Mutating a minibinder against bacterial thioredoxin

The starting design is a helical minibinder of 88 residues, and the prediction finds no definite place for it to sit on its target, a bacterial thioredoxin. Every structure and binding outcome here comes from computation, and none has been measured.

Target sequence: MSQTRTTGALHVTTADFDRTVLSAGTPALVDFHADWCGPCRRQGPLVDELASELWGTAVVAKLDVDENPEIAARYGVFSIPTLLVFKDGVEVERFVGLTPKSRLAAALSSRAAA

Starting binder sequence: NLPEEIIERMEERIEEIRELARNYRGNRRDFRRIWKEFQNETRFFFRLLFALIDDDDDDDRKAIKKARKEYREVTEAFEEKLDALKDD

Here is the predicted structure of the unmutated complex.
């Protein structure tokens, strides 16, 4: 039995951010994180669950701020975790700090109906 | 302005860490973990500042230099505390 889909959030970098997130054609969520961030270790699994649940209807991604400071700077992210929601290439919502999955799901669902 | 906000956050974190080091009564292993998290957070702040401050603004350079000095001072205090703590 072969697995037809990988679970979990995408991992985006500076090189593919615009293509993957800004040009997604669906709503997109990006979890800004780092390995040293305690609350990020709790946020990450929730984001992975969300990615699996919304596969095909929203882009759910993570970005490591240590590896991609340029994107963090572009969006003014200096506290982590921070989760940004994009629609049509524009930031439309921002969550600073550990955020419940239900809140993130609602933000993405409210923007999928267009 | 965003660089000022980042510097203010760094100064808040440095003071929080200074107070934590002064009052800490746990074991060395947990203290070292807190220190590693702070070091990495500080590295992130500097990378972010350098990505945003790419010009010859003297005020920004002075603020960064001051923040580096404060970071060095708290690092020394933290390392002295770490050496004084007992292993788990």
């Amino acid at each position: 039995m072969s697995q037809t889909r990988t679970t979990g959030a995408l991992h985006v970098t500076t090189a593919d951010f615009d293509r993957t997130v800004l040009s997604a054609g669906t709503p997109a969520l990006v979890d800004f994180h780092a390995d040293w961030c305690g609350p990020c270790r709790r946020q990450g699994p929730l984001v992975d669950e969300l990615a699996s649940e919304l596969w095909g209807t929203a882009v759910v991604a993570k970005l490591d701020v240590d590896e991609n400071p340029e994107i963090a700077a572009r969006y003014g992210v200096f506290s982590i975790p921070t989760l940004l929601v994009f629609k049509d290439g524009v930031e439309v919502e921002r969550f600073v700090g550990l955020t419940p999955k239900s809140r993130l799901a609602a933000a993405l669902s409210s923007r999928a109906a267009a | 302005n965003l660089p000022e906000e980042i510097i203010e956050r760094m100064e808040e974190r440095i003071e929080e860490i200074r107070e934590l080091a002064r009052n800490y009564r746990g074991n060395r292993r947990d203290f070292r973990r807190i220190w590693k998290e702070f070091q990495n957070e500080t590295r992130f702040f500097f990378r972010l500042l350098f990505a945003l401050i790419d010009d010859d603004d003297d005020d920004d350079r002075k603020a960064i230099k001051k923040a580096r000095k404060e970071y060095r001072e708290v690092t020394e205090a933290f390392e002295e505390k770490l050496d004084a703590l007992k292993d788990d």

Each mutant is made from the best design so far, called the reference, and is compared with it. Mutations are always in the binder.

Problem 1. Is N to V at position 40 harmful or helpful to the complex with the target?

Solution. Harmful, by prediction. A polar amide in helix 2 becomes a branched, nonpolar side chain. Neither design is placed reliably on the target, so contacts cannot explain the difference. The starting design remains the reference.

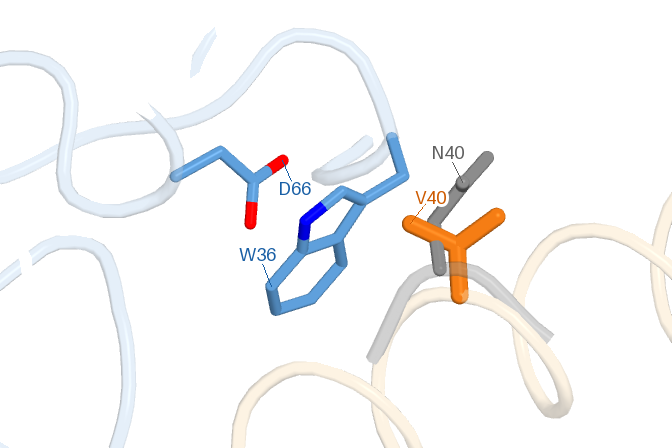
N to V at position 40 near target W36 and D66, with the old side chain gray, the new one orange and target residues blue. Each close-up shows one of several predicted models, with close polar atoms joined by dashes; the text follows the consensus of the predictions, so the two can differ.

Problem 2. Should the mutant with E to F at position 37 and R to Y at position 47 bind the target worse than the reference?

Solution. Yes, it is expected to bind worse. Two charged residues in helix 2 become aromatic, yet the binder still finds no settled position. The effects of the two cannot be separated, and both are dropped.

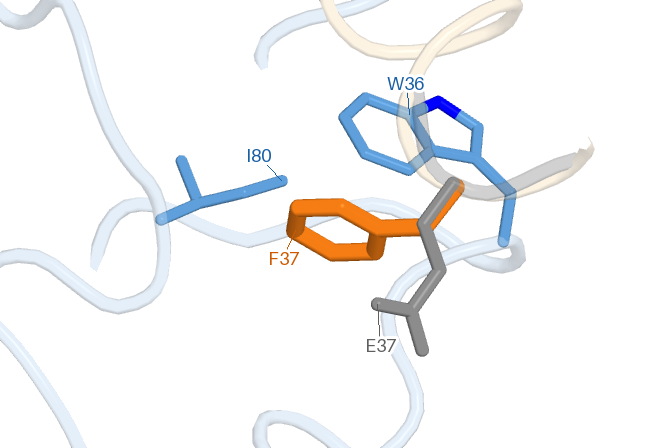
E to F at position 37 near target W36 and I80, with the old binder laid onto the new pose.

Problem 3. Does F to W at position 44 disrupt the binder's association with the target?

Solution. No, predicted association is promoted. The binder now takes a definite pose, with W44 in helix 2 packed against target W36, V65, V77, F78 and I80. These loop residues form a nonpolar patch, and tryptophan's larger ring system probably covers it more fully than phenylalanine can. This mutant becomes the reference.

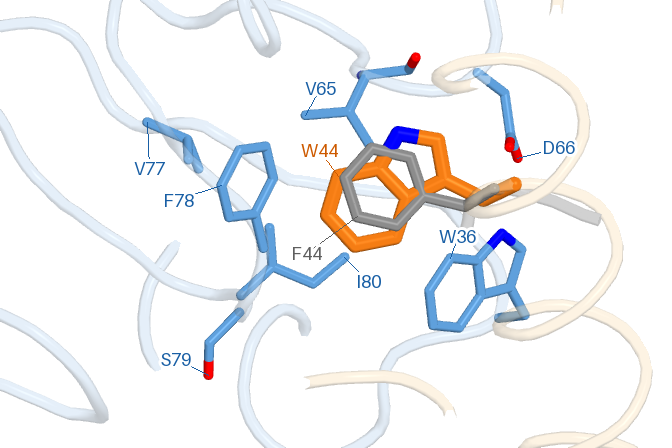
F to W at position 44, with target residues including W36, V65, V77, F78 and I80.

Problem 4. Does the mutant with E to K at position 41 gain or lose affinity for the target?

Solution. It loses predicted affinity. Binder E41 in helix 2 rests against target W36, and with lysine there the pose becomes uncertain. Reversing the charge may be unfavorable at a site that includes the target's positive R41, though no contact demonstrates this. The binder keeps E41.

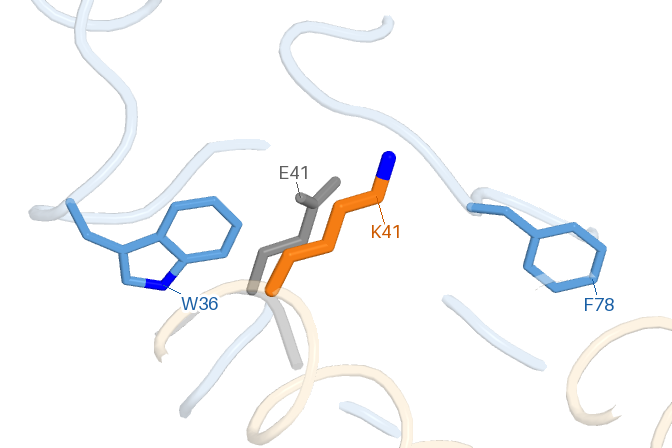
E to K at position 41, with target W36 and F78.

Problem 5. Are L to Q at position 2 and F to Y at position 45 together harmful or helpful to the complex?

Solution. Very harmful, in the model. In the reference, L2 in helix 1 lies against target A73 and F78, and F45 in helix 2 also meets F78. Both mutations bring polar groups to this nonpolar surface, which may be why the mutant has no dependable pose. Either could be responsible, and neither is kept.

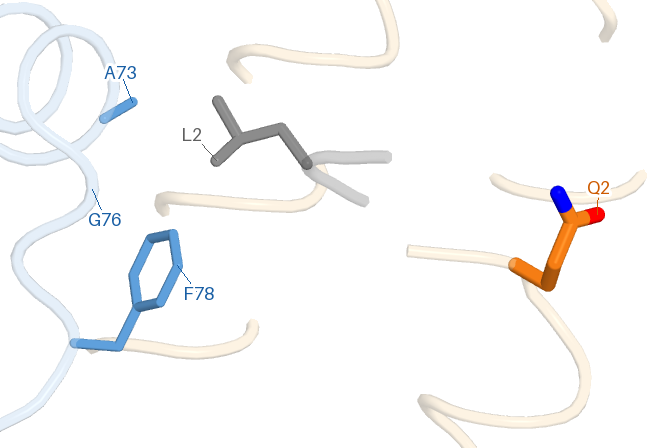
L to Q at position 2 near target A73, G76 and F78, with the mutant laid onto the earlier design's pose.

Problem 6. Should R to Y at position 9 with N to G at position 40 make the binder bind worse than the reference?

Solution. Yes, far worse, by prediction. R9 in helix 1 only grazes target F78 and S79, while N40 packs against target W36. The mutant can no longer be placed with confidence. Glycine removes a contacting side chain and tends to loosen helices, so it is a plausible cause, but the tyrosine is not tested alone. The reference stands.

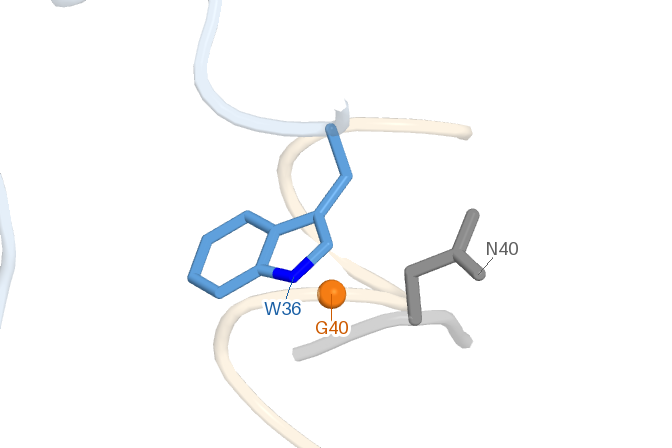
N to G at position 40, with target W36.

Problem 7. Does L to S at position 48 disrupt association with the target?

Solution. Yes, modelled association is severely disrupted. L48 in helix 2 covers target P69, A73 and F78, all nonpolar, and with serine the binder loses its defined pose. A small hydroxyl side chain probably cannot replace the hydrophobic surface that leucine buries. L48 stays.

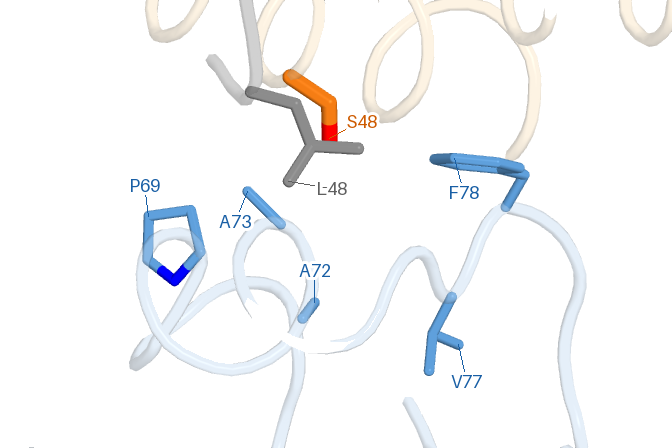
L to S at position 48, with target P69, A72, A73, V77 and F78.

Problem 8. Does the mutant with A to L at position 51 gain or lose affinity?

Solution. It gains predicted affinity. Alanine at this helix 2 position hardly reaches target E70, whereas leucine lies across P69, E70 and A73 on a target helix. The longer side chain seems to extend the buried area. Elsewhere, binder L2 picks up target G76 and binder R9 settles against F78, while binder L48 gives up P69. This mutant is the new reference.

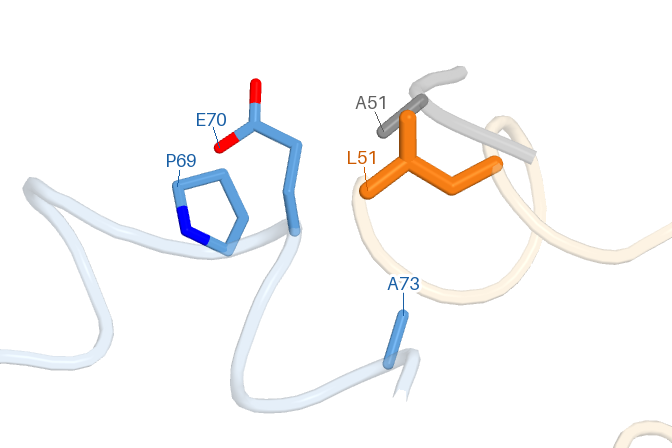
A to L at position 51, with target P69, E70 and A73.

Problem 9. Is L to W at position 52 harmful or helpful to the complex?

Solution. Harmful, as computed. Both side chains reach from helix 2 to target A73, so the extra bulk finds no new partner. Binder L48 regains target P69, but binder L51 loses A73 and binder L2 loses G76. The large ring may be nudging its neighbors out of place. L52 is retained.

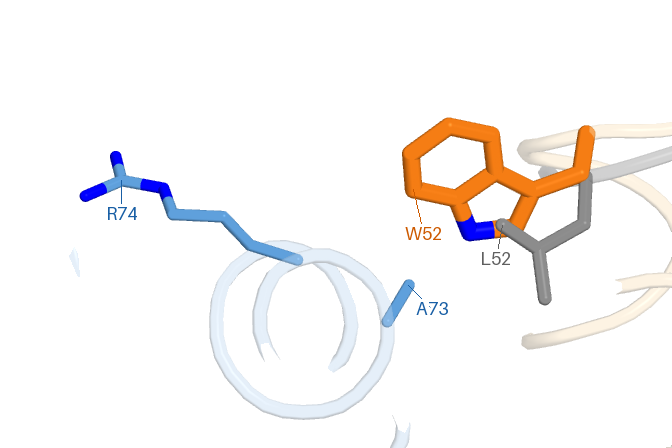
L to W at position 52, with target A73 and R74.

Problem 10. Should the mutant with E to M at position 41 bind worse than the reference?

Solution. Yes, it is expected to bind much worse. Glutamate packs against target W36, and although methionine often suits an aromatic neighbor, the pose becomes unreliable. Since both a positive and a neutral replacement fare badly, the negative charge or shape of glutamate may matter in a way this contact does not reveal. The reference is unchanged.

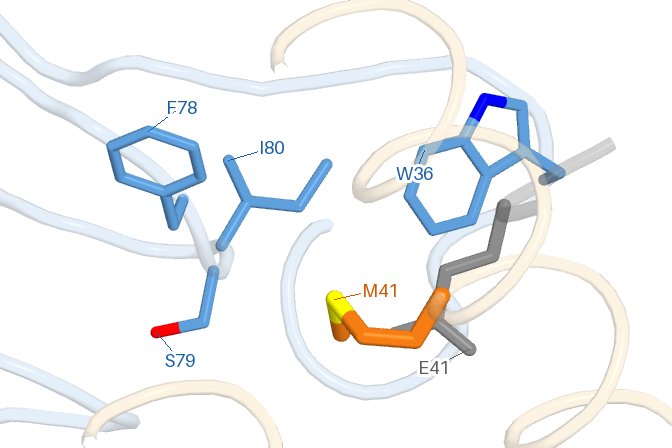
E to M at position 41, with target W36, F78, S79 and I80.

Problem 11. Do R to H at position 9 and N to K at position 40 disrupt association?

Solution. No, association is predicted to improve. Each position keeps its partner, H9 on target F78 and K40 on target W36. Binder W44 gains a hydrogen bond to the backbone of target V65 but loses its packing on S79, and binder F45 eases away from F78. Histidine's ring and lysine's long, positively tipped chain can both suit aromatic neighbors, so the credit cannot be assigned. Both enter the reference.

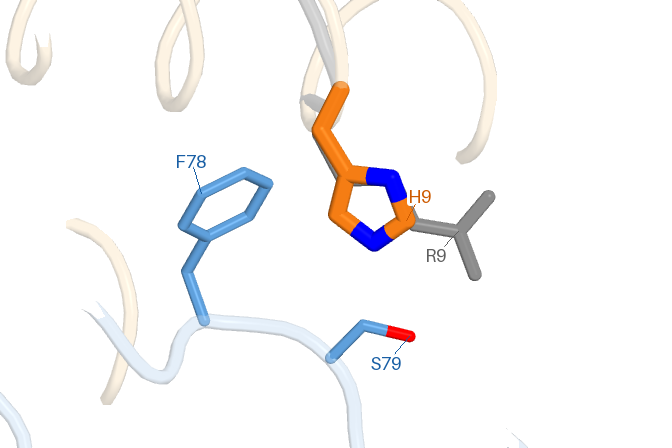
R to H at position 9, with target F78 and S79.

Problem 12. Does the mutant with E to I at position 37 and L to A at position 48 gain or lose affinity?

Solution. It loses a great deal of predicted affinity. Binder E37 packs against target W36 and forms a salt bridge with target R41, while isoleucine merely brushes W36. Binder L48 spans target A72, A73 and F78, while alanine retains only F78. Binder L2 also comes away from G76 and F78.

New packing by binder W44 on target S79 and binder F45 on F78 does not compensate, nor does the parting of binder R33 from the like-charged target R41. Both mutations remove contacts, so this mutant alone cannot show which costs more. Neither is kept.

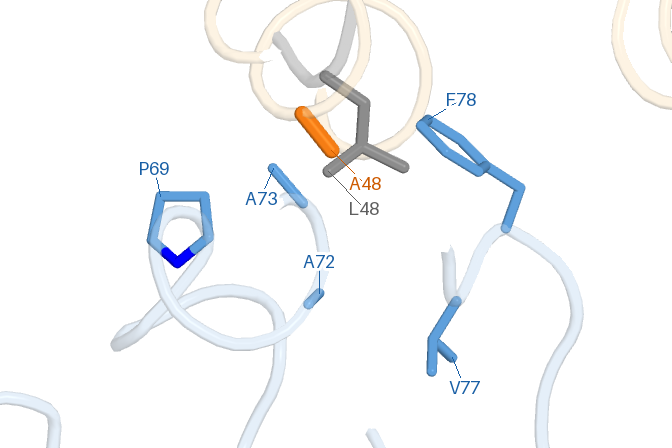
L to A at position 48, with target P69, A72, A73, V77 and F78.

Problem 13. Is E to D at position 4 harmful or helpful to the complex?

Solution. Neither; the prediction is roughly neutral. This helix 1 position has no lasting contact with the target in either design, and aspartate preserves the charge on a shorter chain. The reference keeps E4.

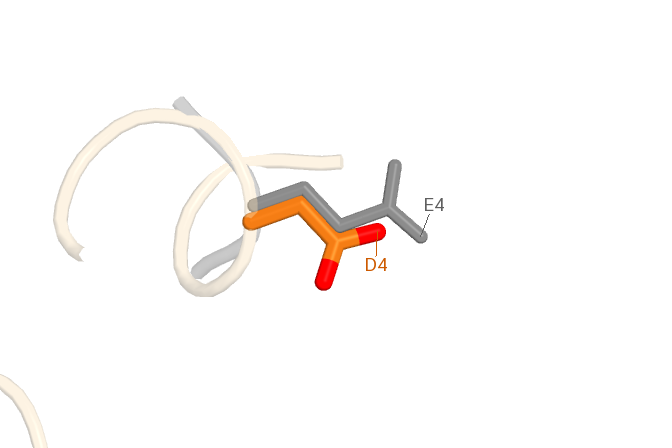
E to D at position 4, with no target residue near enough to be drawn.

Problem 14. Should the mutant with K to M at position 40 and W to I at position 44 bind worse than the reference?

Solution. Yes, its computed binding is far worse. In the reference, K40 leans on target W36, and W44 contacts target W36, V65, V77, F78 and I80 while hydrogen bonding to the V65 backbone. The mutant has no clear pose. Isoleucine lacks both the broad ring and its NH donor, and the earlier gain from tryptophan makes its removal the likelier cause, though methionine may contribute. Both mutations are dropped.

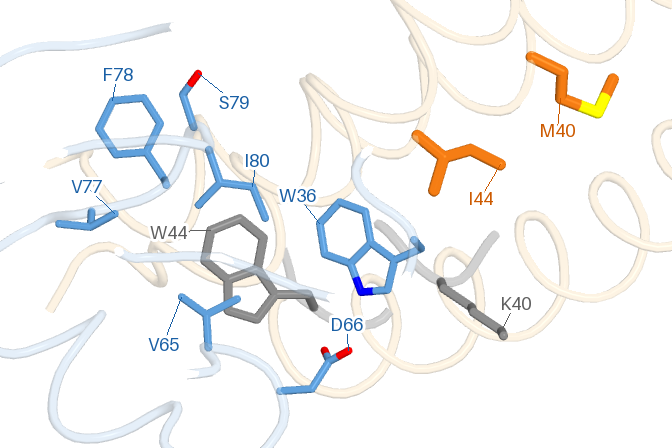
W to I at position 44 and K to M at position 40 near target W36, V65, V77, F78 and I80, with the mutant laid onto the earlier design's pose.

Problem 15. Do L to M at position 48 and L to E at position 51 disrupt association?

Solution. Yes, predicted association is strongly disrupted. M48 holds on to target A72 and F78 but loses A73. Binder E51 gives up target P69 and A73 and lies against target E70, putting negative charges together. Farther off, binder E37 and R33 both part from target R41, and binder W44 loses its hydrogen bond. Repulsion and poorer packing are reasonable explanations, although neither mutation is isolated. Both leucines stay.

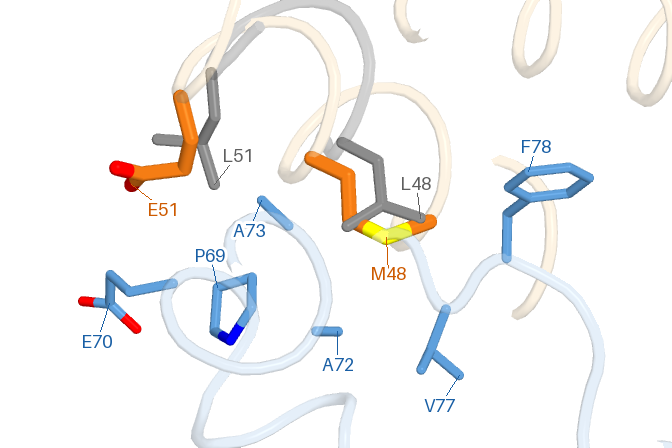
L to M at position 48 and L to E at position 51, with target P69, E70, A72, A73, V77 and F78.

Problem 16. Does the mutant with E to A at position 37 gain or lose affinity?

Solution. Neither; predicted affinity is about the same. Alanine loses the salt bridge with target R41 and scarcely reaches target W36. Binder R33 also stops sitting near R41, which may offset the loss. The salt bridge therefore appears dispensable, pointing to position 48 as the likelier source of harm in Problem 12, though isoleucine need not behave like alanine. The reference keeps E37.

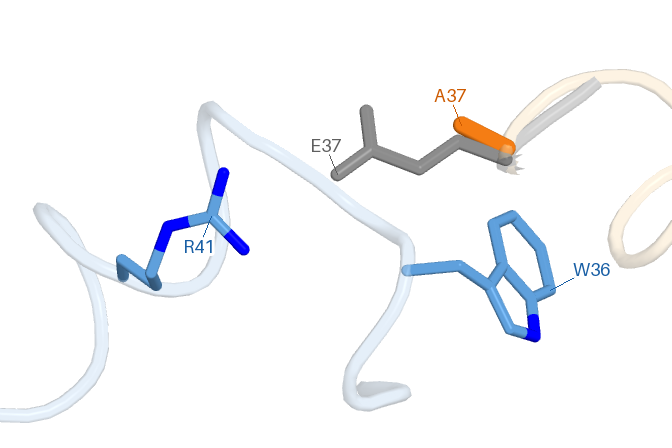
E to A at position 37, with target W36 and R41.

Problem 17. Are R to K at position 28 and F to H at position 45 together harmful or helpful to the complex?

Solution. Helpful, by prediction. Position 28 in helix 2 makes no consistent target contact with either side chain. Binder F45 only skims target F78, whereas H45 packs against it and hydrogen bonds to its backbone, and binder W44 regains target S79. Histidine offers a flat ring with polar nitrogens, so it is the more plausible contributor, but it is not tested alone. Both mutations are carried forward.

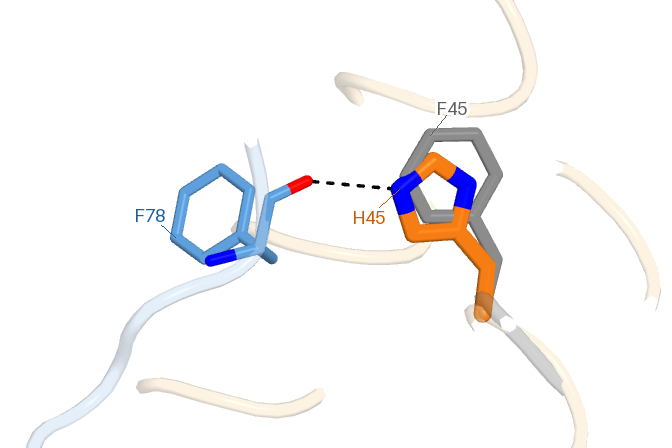
F to H at position 45, with target F78.

This last mutant is the best design overall, with a confidently modelled interface and predicted binding far better than at the start. It carries R to H at position 9, R to K at 28, N to K at 40, F to W at 44, F to H at 45 and A to L at 51.

Final binder sequence: NLPEEIIEHMEERIEEIRELARNYRGNKRDFRRIWKEFQKETRWHFRLLFLLIDDDDDDDRKAIKKARKEYREVTEAFEEKLDALKDD

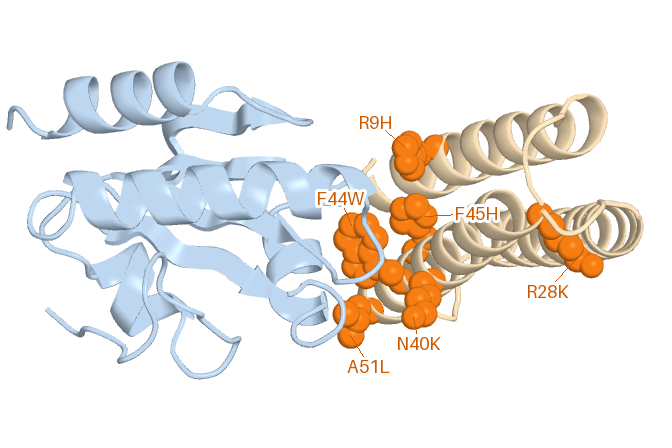
The whole final complex, with the target pale blue, the binder pale orange and side chains that differ from the start as orange spheres.

For this thioredoxin, the predictions favor a binder that covers the nonpolar loop surface around target W36 and F78 and continues onto the helix bearing P69, A72 and A73. Binder helix 2 does most of the work, with tryptophan at position 44 as the anchor and leucines at 48, 51 and 52 along the target helix. Around target F78, the favored arrangement has L2, E5, I6 and H9 from binder helix 1, together with a histidine at 45 that reaches the target backbone. Binder K40 and E41 lie against target W36, and binder R47 hydrogen bonds to the backbone of target D66 while touching P69.

The predictions argue against replacing glutamate at 41 with lysine or methionine, shrinking the side chain at 48, or putting tryptophan at 52. Paired mutations also suggest avoiding a smaller residue at 44, glycine at 40 and a negative charge at 51 beside target E70. Binder positions 4 and 37 tolerate aspartate and alanine respectively, so well-fitted nonpolar packing appears to matter more here than the salt bridge to target R41.